User: Which surface of the helix-turn-helix domain protein from unclassified Pelotomaculum does this antibody Fv cover?

Target: MPERAILKKHREKLGLTQQQVADIASINIRQYQRFESGERRISGTSFRIGAAIADILELDVHELVYNHTVEAYLKEKKEMERLKNQSEEE

Starting Fv: VH: QVQLVQSGAEVKKPGASVKVSCKASGYTFTSHYMHWVRQAPGQGLEWMGEIRPKAGTTNYNEKFKSRVTMTRDTSTSTVYMELSSLRSEDTAVYYCAREDDDIYLDLWGQGTTVTVSS VL: DIQMTQSPSSLSASVGDRVTITCRASQGNNNQVAWYQQKPGKAPKLLIYSNSNLYTGVPSRFSGSGSGTDFTFTISSLQPEDIATYYCQQFSSRTATFGQGTKLEIK

Computed backbone of the complex, before any changes:
């Protein structure tokens, strides 16, 4: 599900208008509407704005800013640490 | 450097059209809305409209909607504003300005003087 | 559309004075107001964004405050180089609106 659709789904589930989300996040409605249209990604805004939107919409900020490359690195790093610890115990 | 450079001054007769260019450099052209703002002699700033360079989509001030056209060329990182059916009250300095993601105009062109006289 | 009413239209002050300019939005939504300085013959220059944030490189004597419909721009100690016209500006969903401007002169 694209980020814009996740934002819209959660906002509507909470019964909030786009203006209400913008007001609570202390941003202009123009900024918020660009996230829901897909013109802008949450990962491209300041941390303050991204965290605020995630909190308001009851979303995990990590799910919103997910990065496949970082996830793959962390998964490989954990595997290498597991193998290192196994070798040292032997 | 990051800059907006506009085309030179224009002198036009009533009823003519003018096309002003604004070339962006030093940043990702398609990532920012571009605005046009004019200023008649001794007057304040008047917003004319905006263009999203990535899509070429526009929003115009209703005052100018029937006479203004904004376009862009992504290969040259240039936006254009064309105003038709010129009148003497269109005499002004025309500015292009870049919108930052946080909703303000942080970079302005040097301005283009358009003089409409008979 | 949201209208921005700026006051005063002009003022004179002495070097070292505290200068205050106000802007009122016609509607009480979450306005994000920017303030610009324009010196004669030059393009406008951004000073304050999002009501109160100082833009990079702008001297700390400039500040902004306000929310809702009422916004204030302040120069804490006026300097000779501050002679200019000052504008407030707000974005709506599809439009932008400038205040009428305030011409600041030094006595």
């Amino acid at each position: 599900m694209p980020e814009r659709a996740i934002l819209k789904k959660h906002r509507e589930k909470l019964g909030l208008t786009q203006q209400q989300v913008a007001d609570i996040a202390s941003i202009n409605i123009r900024q918020y509407q660009r996230f829901e249209s897909g013109e802008r990604r949450i990962s491209g805004t300041s941390f303050r704005i991204g965290a605020a939107i995630a909190d308001i919409l009851e979303l995990d900020v990590h799910e919103l800013v997910y990065n496949h490359t970082v996830e793959a690195y962390l998964k490989e790093k954990k595997e290498m640490e597991r193998l290192k610890n196994q070798s040292e115990e032997e | 450097q990051v800059q907006l450079v506009q085309s030179g001054a224009e002198v036009k007769k009533p009823g003519a059209s003018v096309k002003v260019s604004c070339k962006a450099s030093g940043y990702t052209f398609t990532s920012h809305y571009m605005h046009w703002v004019r200023q008649a002699p001794g007057q304040g700033l008047e917003w004319m409209g905006e263009i999203r360079p990535k899509a070429g989509t526009t929003n115009y001030n209703e005052k100018f909607k029937s006479r203004v056209t904004m376009t862009r060329d992504t290969s040259t990182s240039t936006v254009y504003m064309e105003l038709s059916s010129l009148r003497s009250e269109d005499t002004a300095v025309y500015y292009c300005a870049r919108e930052d993601d946080d909703i303000y105009l942080d970079l302005w062109g040097q301005g283009t003087t358009v003089t409409v006289s008979s | 559309d949201i209208q921005m009413t700026q006051s005063p239209s002009s003022l004179s002050a002495s070097v070292g004075d505290r200068v205050t300019i106000t802007c009122r939005a016609s509607q009480g939504n979450n306005n994000q107001v920017a303030w610009y300085q324009q010196k004669p013959g030059k393009a406008p220059k951004l000073l304050i964004y999002s009501n109160s944030n100082l833009y990079t490189g702008v001297p700390s004597r400039f500040s902004g405050s306000g929310s809702g419909t009422d916004f204030t721009f302040t120069i804490s100690s006026l300097q000779p180089e501050d002679i200019a016209t000052y504008y407030c500006q707000q974005f709506s969903s599809r439009t932008a609106t400038f205040g009428q401007g305030t011409k600041l002169e030094i006595k």

Reply: An arginine-rich stretch of helix and loop. R30 forms salt bridges with H:E50 and H:E99, R34 with H:E99, R40 with H:D101, and E39 with H:R52. The light chain lies along D23, S26, I27 and N28. H: and L: mark the heavy and light chains, each numbered sequentially; unprefixed residues are the target's. All structures and binding changes here are computed, not measured in a lab.

User: Taking the best design so far as the reference, what is the net effect of H:Y33L?

Reply: A large predicted loss. The tyrosine rests against R34 and hydrogen-bonds to E39. Leucine lacks both ring and hydroxyl, which may explain why the candidate finds no reliable pose.

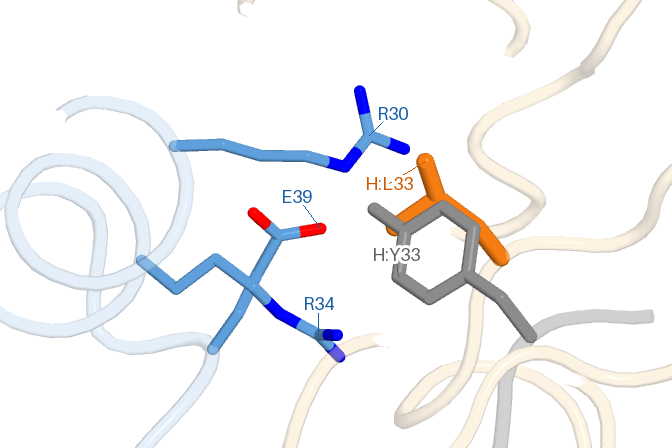
H:Y33L near R30, R34 and E39, with the old side chain gray, the new orange and target residues blue. The close-ups each come from a single predicted structure, whose polar contacts are dashed; the text follows the consensus of the predictions, so the two can differ.

User: Do H:E50Q, H:D102N and L:R94T improve or worsen binding?

Reply: They worsen it in the prediction, leaving the pose uncertain. Neutral glutamine cannot keep H:E50's salt bridge to R30, a plausible cause, though the other mutations, at residues that only graze the target, may contribute.

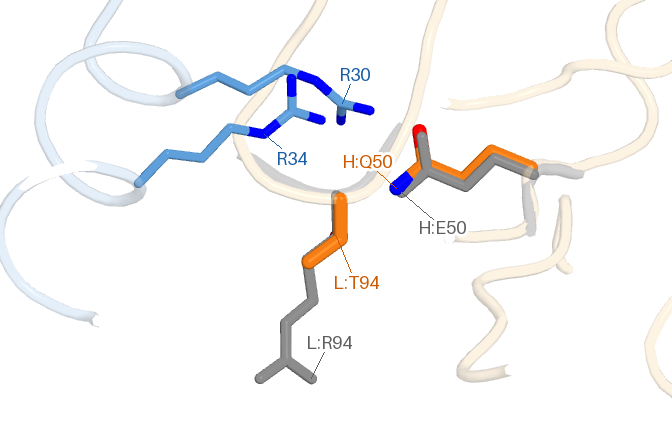
H:E50Q and L:R94T overlaid on the reference pose near R30 and R34.

User: Describe how a candidate with L:N53K, L:F91Y and L:R94K binds.

Reply: Much more weakly, by prediction, with no dependable pose. Only L:F91 has substantial contacts, with N28 and R30. An added hydroxyl may fit poorly there, but the mutations are not separated.

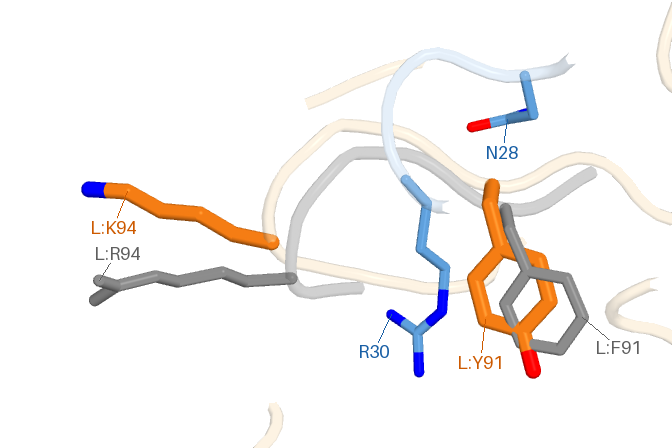
L:F91Y and L:R94K overlaid on the reference pose near N28 and R30.

User: What is the net effect of H:D101P, L:N30S and L:N53Y?

Reply: A predicted gain, making this the reference. Proline gives up the R40 salt bridge but lies against R40, its backbone hydrogen-bonding to Q31 and R40. Neighbouring H:D102 takes over the bridge and bonds to Q31 and T45. L:S30 trades a bond to I27's backbone for bonds to Q19 and D23, while L:Y53 newly packs against and hydrogen-bonds to R48. A few contacts elsewhere disappear, and no single mutation can take the credit.

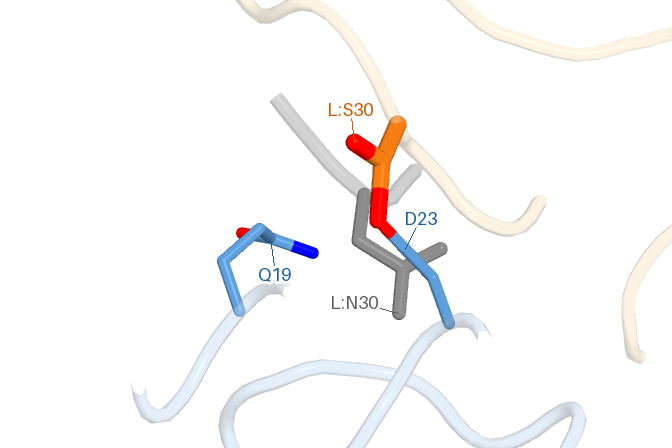
L:N30S near Q19 and D23, with the old binder overlaid on the new pose.

User: Does L:Q32N help or hurt?

Reply: It is predicted to hurt. Glutamine spans S26, I27 and N28, whereas asparagine, one carbon shorter, touches only N28. Reach seems to matter.

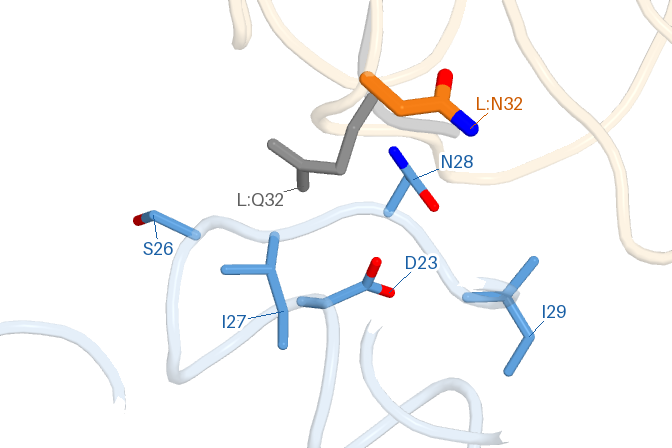
L:Q32N beside S26, I27 and N28.

User: How does a candidate with H:D102Y, L:S30H and L:Y53N compare?

Reply: Its predicted binding is far weaker, and its pose unresolved. Tyrosine removes the charge that pairs H:D102 with R40 and adds bulk beside T45 and I49. The light-chain mutations also replace residues contacting D23 and R48, so several causes are possible.

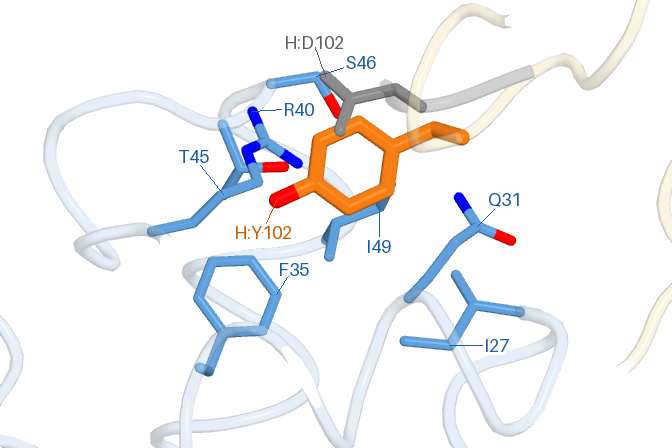
H:D102Y overlaid on the reference pose near R40, T45 and I49.

User: What is the net result of L:S30N, L:Y53K and L:A96V?

Reply: A computed loss. Asparagine keeps a bond to D23 but not Q19. Lysine loses the R48 contact, perhaps through repulsion, and L:96 has no steady contact either way. The pose shifts, adding packing by H:I103 but breaking backbone bonds from H:P101 and H:D102.

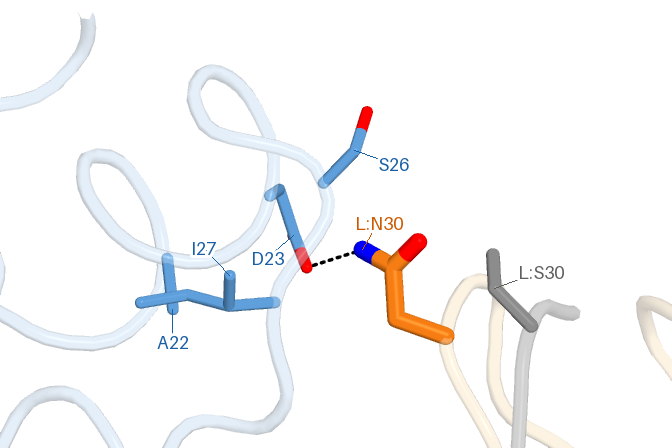
L:S30N near D23 and S26, with the old binder overlaid on the new pose.

User: Are H:E99K, H:D102G and L:F91V better or worse?

Reply: Far worse in the prediction, with no trustworthy pose. Lysine puts a positive charge where H:E99 bridges R30 and R34, glycine drops the bridge to R40, and valine removes the ring against N28 and R30. Any could be responsible.

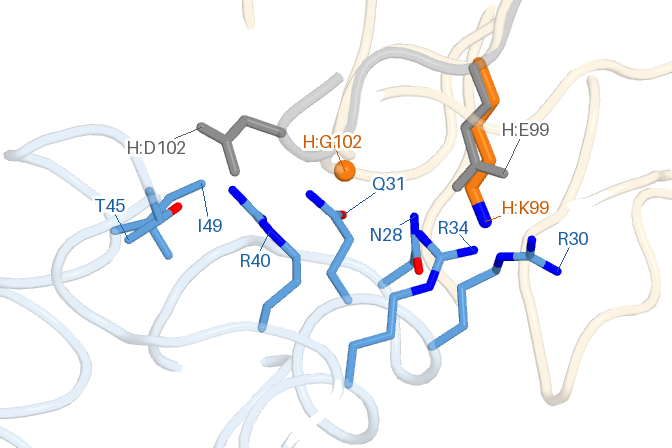
H:D102G and H:E99K overlaid on the reference pose near R30, R34 and R40.

User: Describe how H:R52N binds.

Reply: More tightly, by prediction, so it becomes the reference. Arginine's packing and salt bridge with E39 give way to a glancing contact. That does not explain the gain, but suggests the bridge is dispensable.

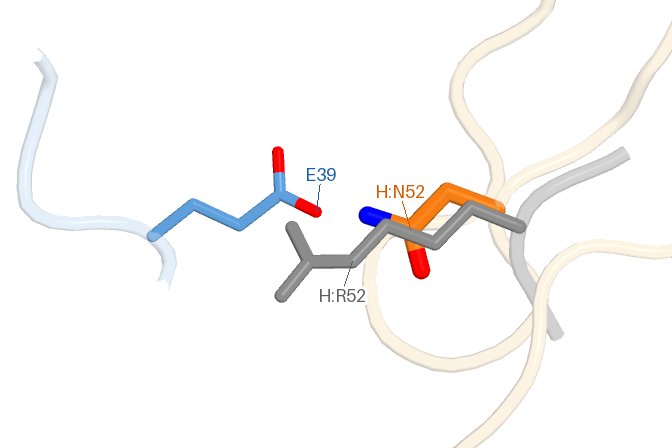
H:R52N beside E39.

User: What does L:F91W do overall?

Reply: It brings a predicted loss. Both rings lie against N28 and R30, so the contacts offer no clear reason.

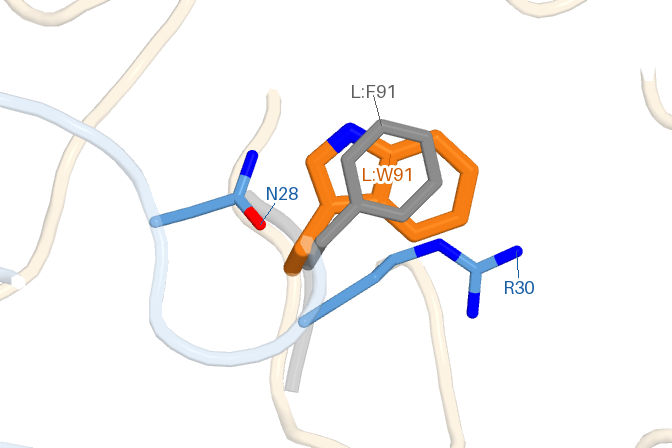
L:F91W beside N28 and R30.

User: Does combining H:N52R, H:Y104D and L:F91W improve or worsen binding?

Reply: It improves predicted binding, and all three carry into the new reference. H:R52 restores the E39 bridge, and L:W91 still meets N28 and R30. Aspartate at H:104 only brushes N28, losing tyrosine's packing and hydrogen bond. Elsewhere, H:I103's backbone bonds to Q31 and L:Y53 reaches S26.

Arginine and tryptophan each fared worse in single comparisons, which points to H:D104 or the combination. A smaller, acidic neighbour might accommodate tryptophan near this basic surface, but that is inference.

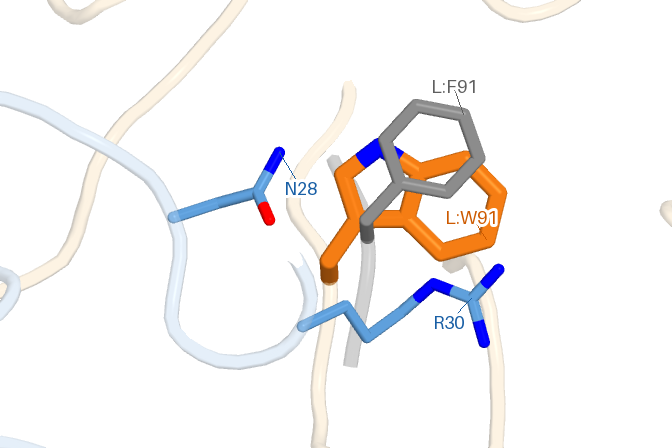
L:F91W, as part of the triple mutation, beside N28 and R30.

User: How do H:D102G, L:W91Y and L:S93Y compare with that reference?

Reply: Modelled binding is much weaker, without a settled pose. Glycine has no side chain to engage R40, T45 or I49. The tyrosines change the ring against R30 and replace the small serine bonded to Q33, so the cause remains ambiguous.

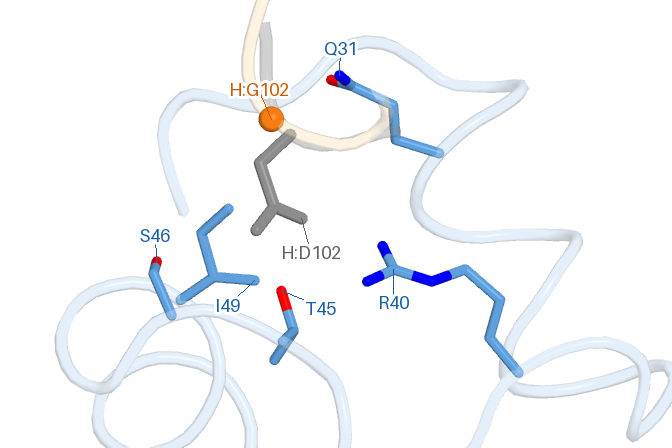
H:D102G overlaid on the reference pose near R40, T45 and I49.

User: What is the net effect of L:S50D?

Reply: A large predicted loss, with no credible pose. Serine hydrogen-bonds to S26's backbone. Aspartate is bigger, charged and cannot donate a hydrogen bond, so it probably fits poorly despite R48 nearby.

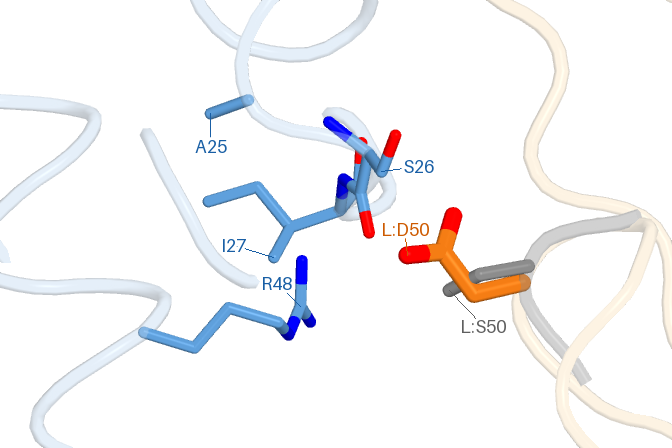
L:S50D overlaid on the reference pose near S26 and R48.

User: Do H:Y33K, H:D102H and L:W91E help or hurt?

Reply: They hurt predicted binding severely. These positions leave the arginine patch as the antibody adopts a different pose: H:K33 pairs with E58, L:E91 with K9, and H:H102 meets I6, E63 and L64. The new salt bridges apparently cannot replace the original interface.

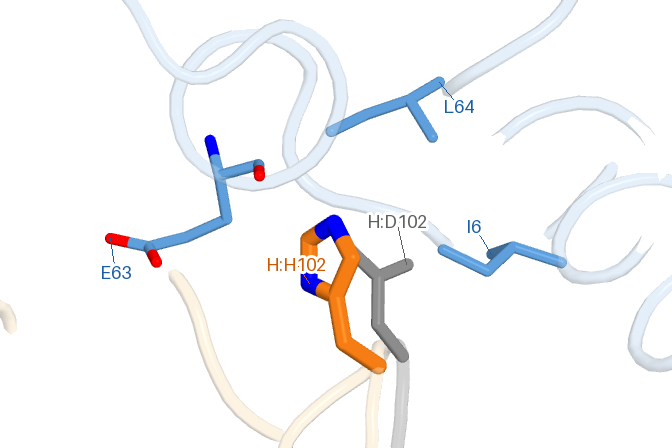
H:D102H near I6, E63 and L64, with the old binder overlaid on the new pose.

User: Describe how L:N31S binds.

Reply: About as well as the reference, by prediction, so asparagine stays. It only skims D23, and serine only skims Q19 and D23, suggesting a peripheral position.

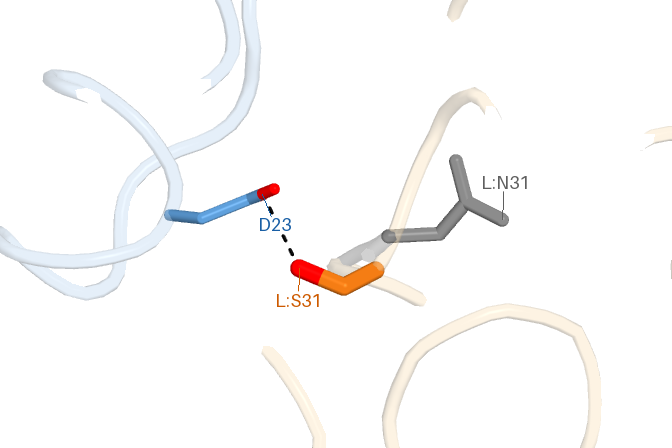
L:N31S beside D23.

User: What is the net result of H:E99D, H:P101A and L:Y53K?

Reply: A steep computed loss, with the pose in doubt. Aspartate may be too short to bridge both R30 and R34, alanine may loosen the loop against Q31 and R40, and lysine replaces the ring against S26 and R48. Their shares are unknown.

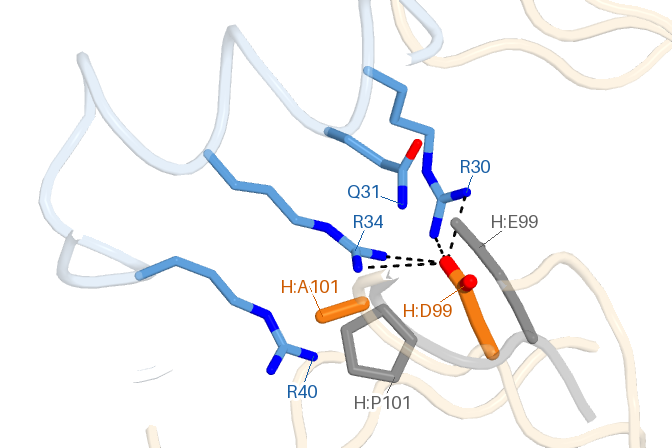
H:P101A and H:E99D overlaid on the reference pose near R30, Q31, R34 and R40.

User: Do H:P101D, L:W91M and L:R94K improve or worsen binding?

Reply: They greatly worsen it in the prediction. Aspartate keeps proline's contacts, methionine holds R30 but loses N28, and lysine just grazes R30. The H:I103–Q31 and L:Y53–S26 contacts vanish, while H:D104–N28 and L:S92–R30 hydrogen bonds appear. These modest exchanges do not account for so large a drop.

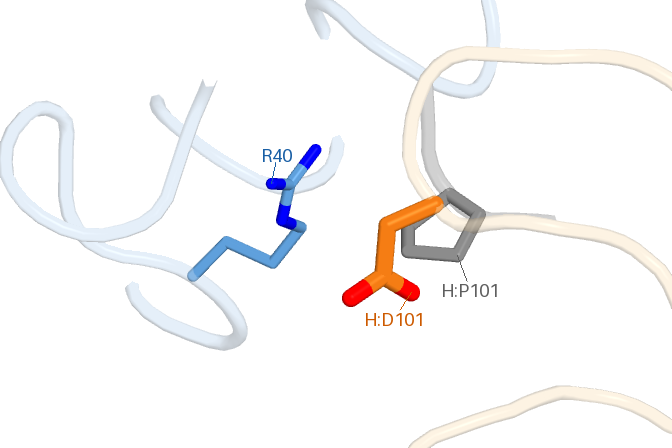
H:P101D beside R40.

User: Which design comes out best, and what does this target want?

Reply: The reference carrying H:D101P, H:Y104D, L:N30S, L:N53Y and L:F91W relative to the start. It has a confidently modelled interface and far better predicted binding.

Final Fv: VH: QVQLVQSGAEVKKPGASVKVSCKASGYTFTSHYMHWVRQAPGQGLEWMGEIRPKAGTTNYNEKFKSRVTMTRDTSTSTVYMELSSLRSEDTAVYYCAREDPDIDLDLWGQGTTVTVSS VL: DIQMTQSPSSLSASVGDRVTITCRASQGNSNQVAWYQQKPGKAPKLLIYSNSYLYTGVPSRFSGSGSGTDFTFTISSLQPEDIATYYCQQWSSRTATFGQGTKLEIK

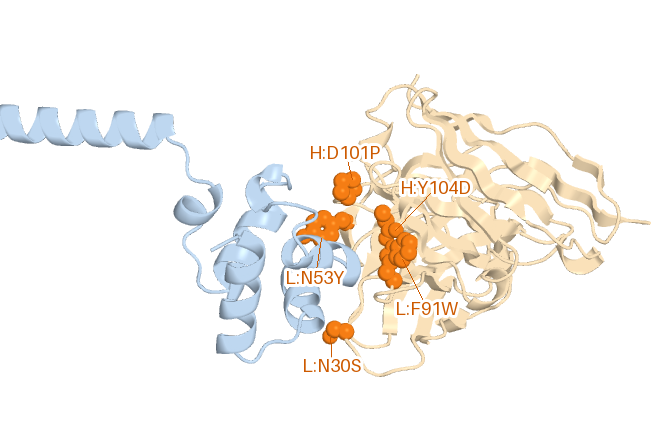
The final complex, with the target pale blue, the binder pale orange and side chains differing from the start as orange spheres.

The predictions favor acids facing the arginines: glutamates at H:50 and H:99 for R30, the latter also reaching R34, and aspartate at H:102 for R40, beside proline at H:101. They also favor aromatics against those long side chains: H:Y33 at R34 and E39, L:Y53 at R48, and L:91 at N28 and R30, where tryptophan wins only alongside H:D104 and H:R52. Much of this evidence comes from grouped mutations.

Single mutations make the clearest case for keeping tyrosine at H:33, glutamine's reach at L:32 and a small hydroxyl at L:50. L:31 tolerates serine, and the H:52 salt bridge appears optional. The predictions argue against neutralizing, reversing or shortening the central acids, putting lysine beside R48, or placing aspartate against S26's backbone.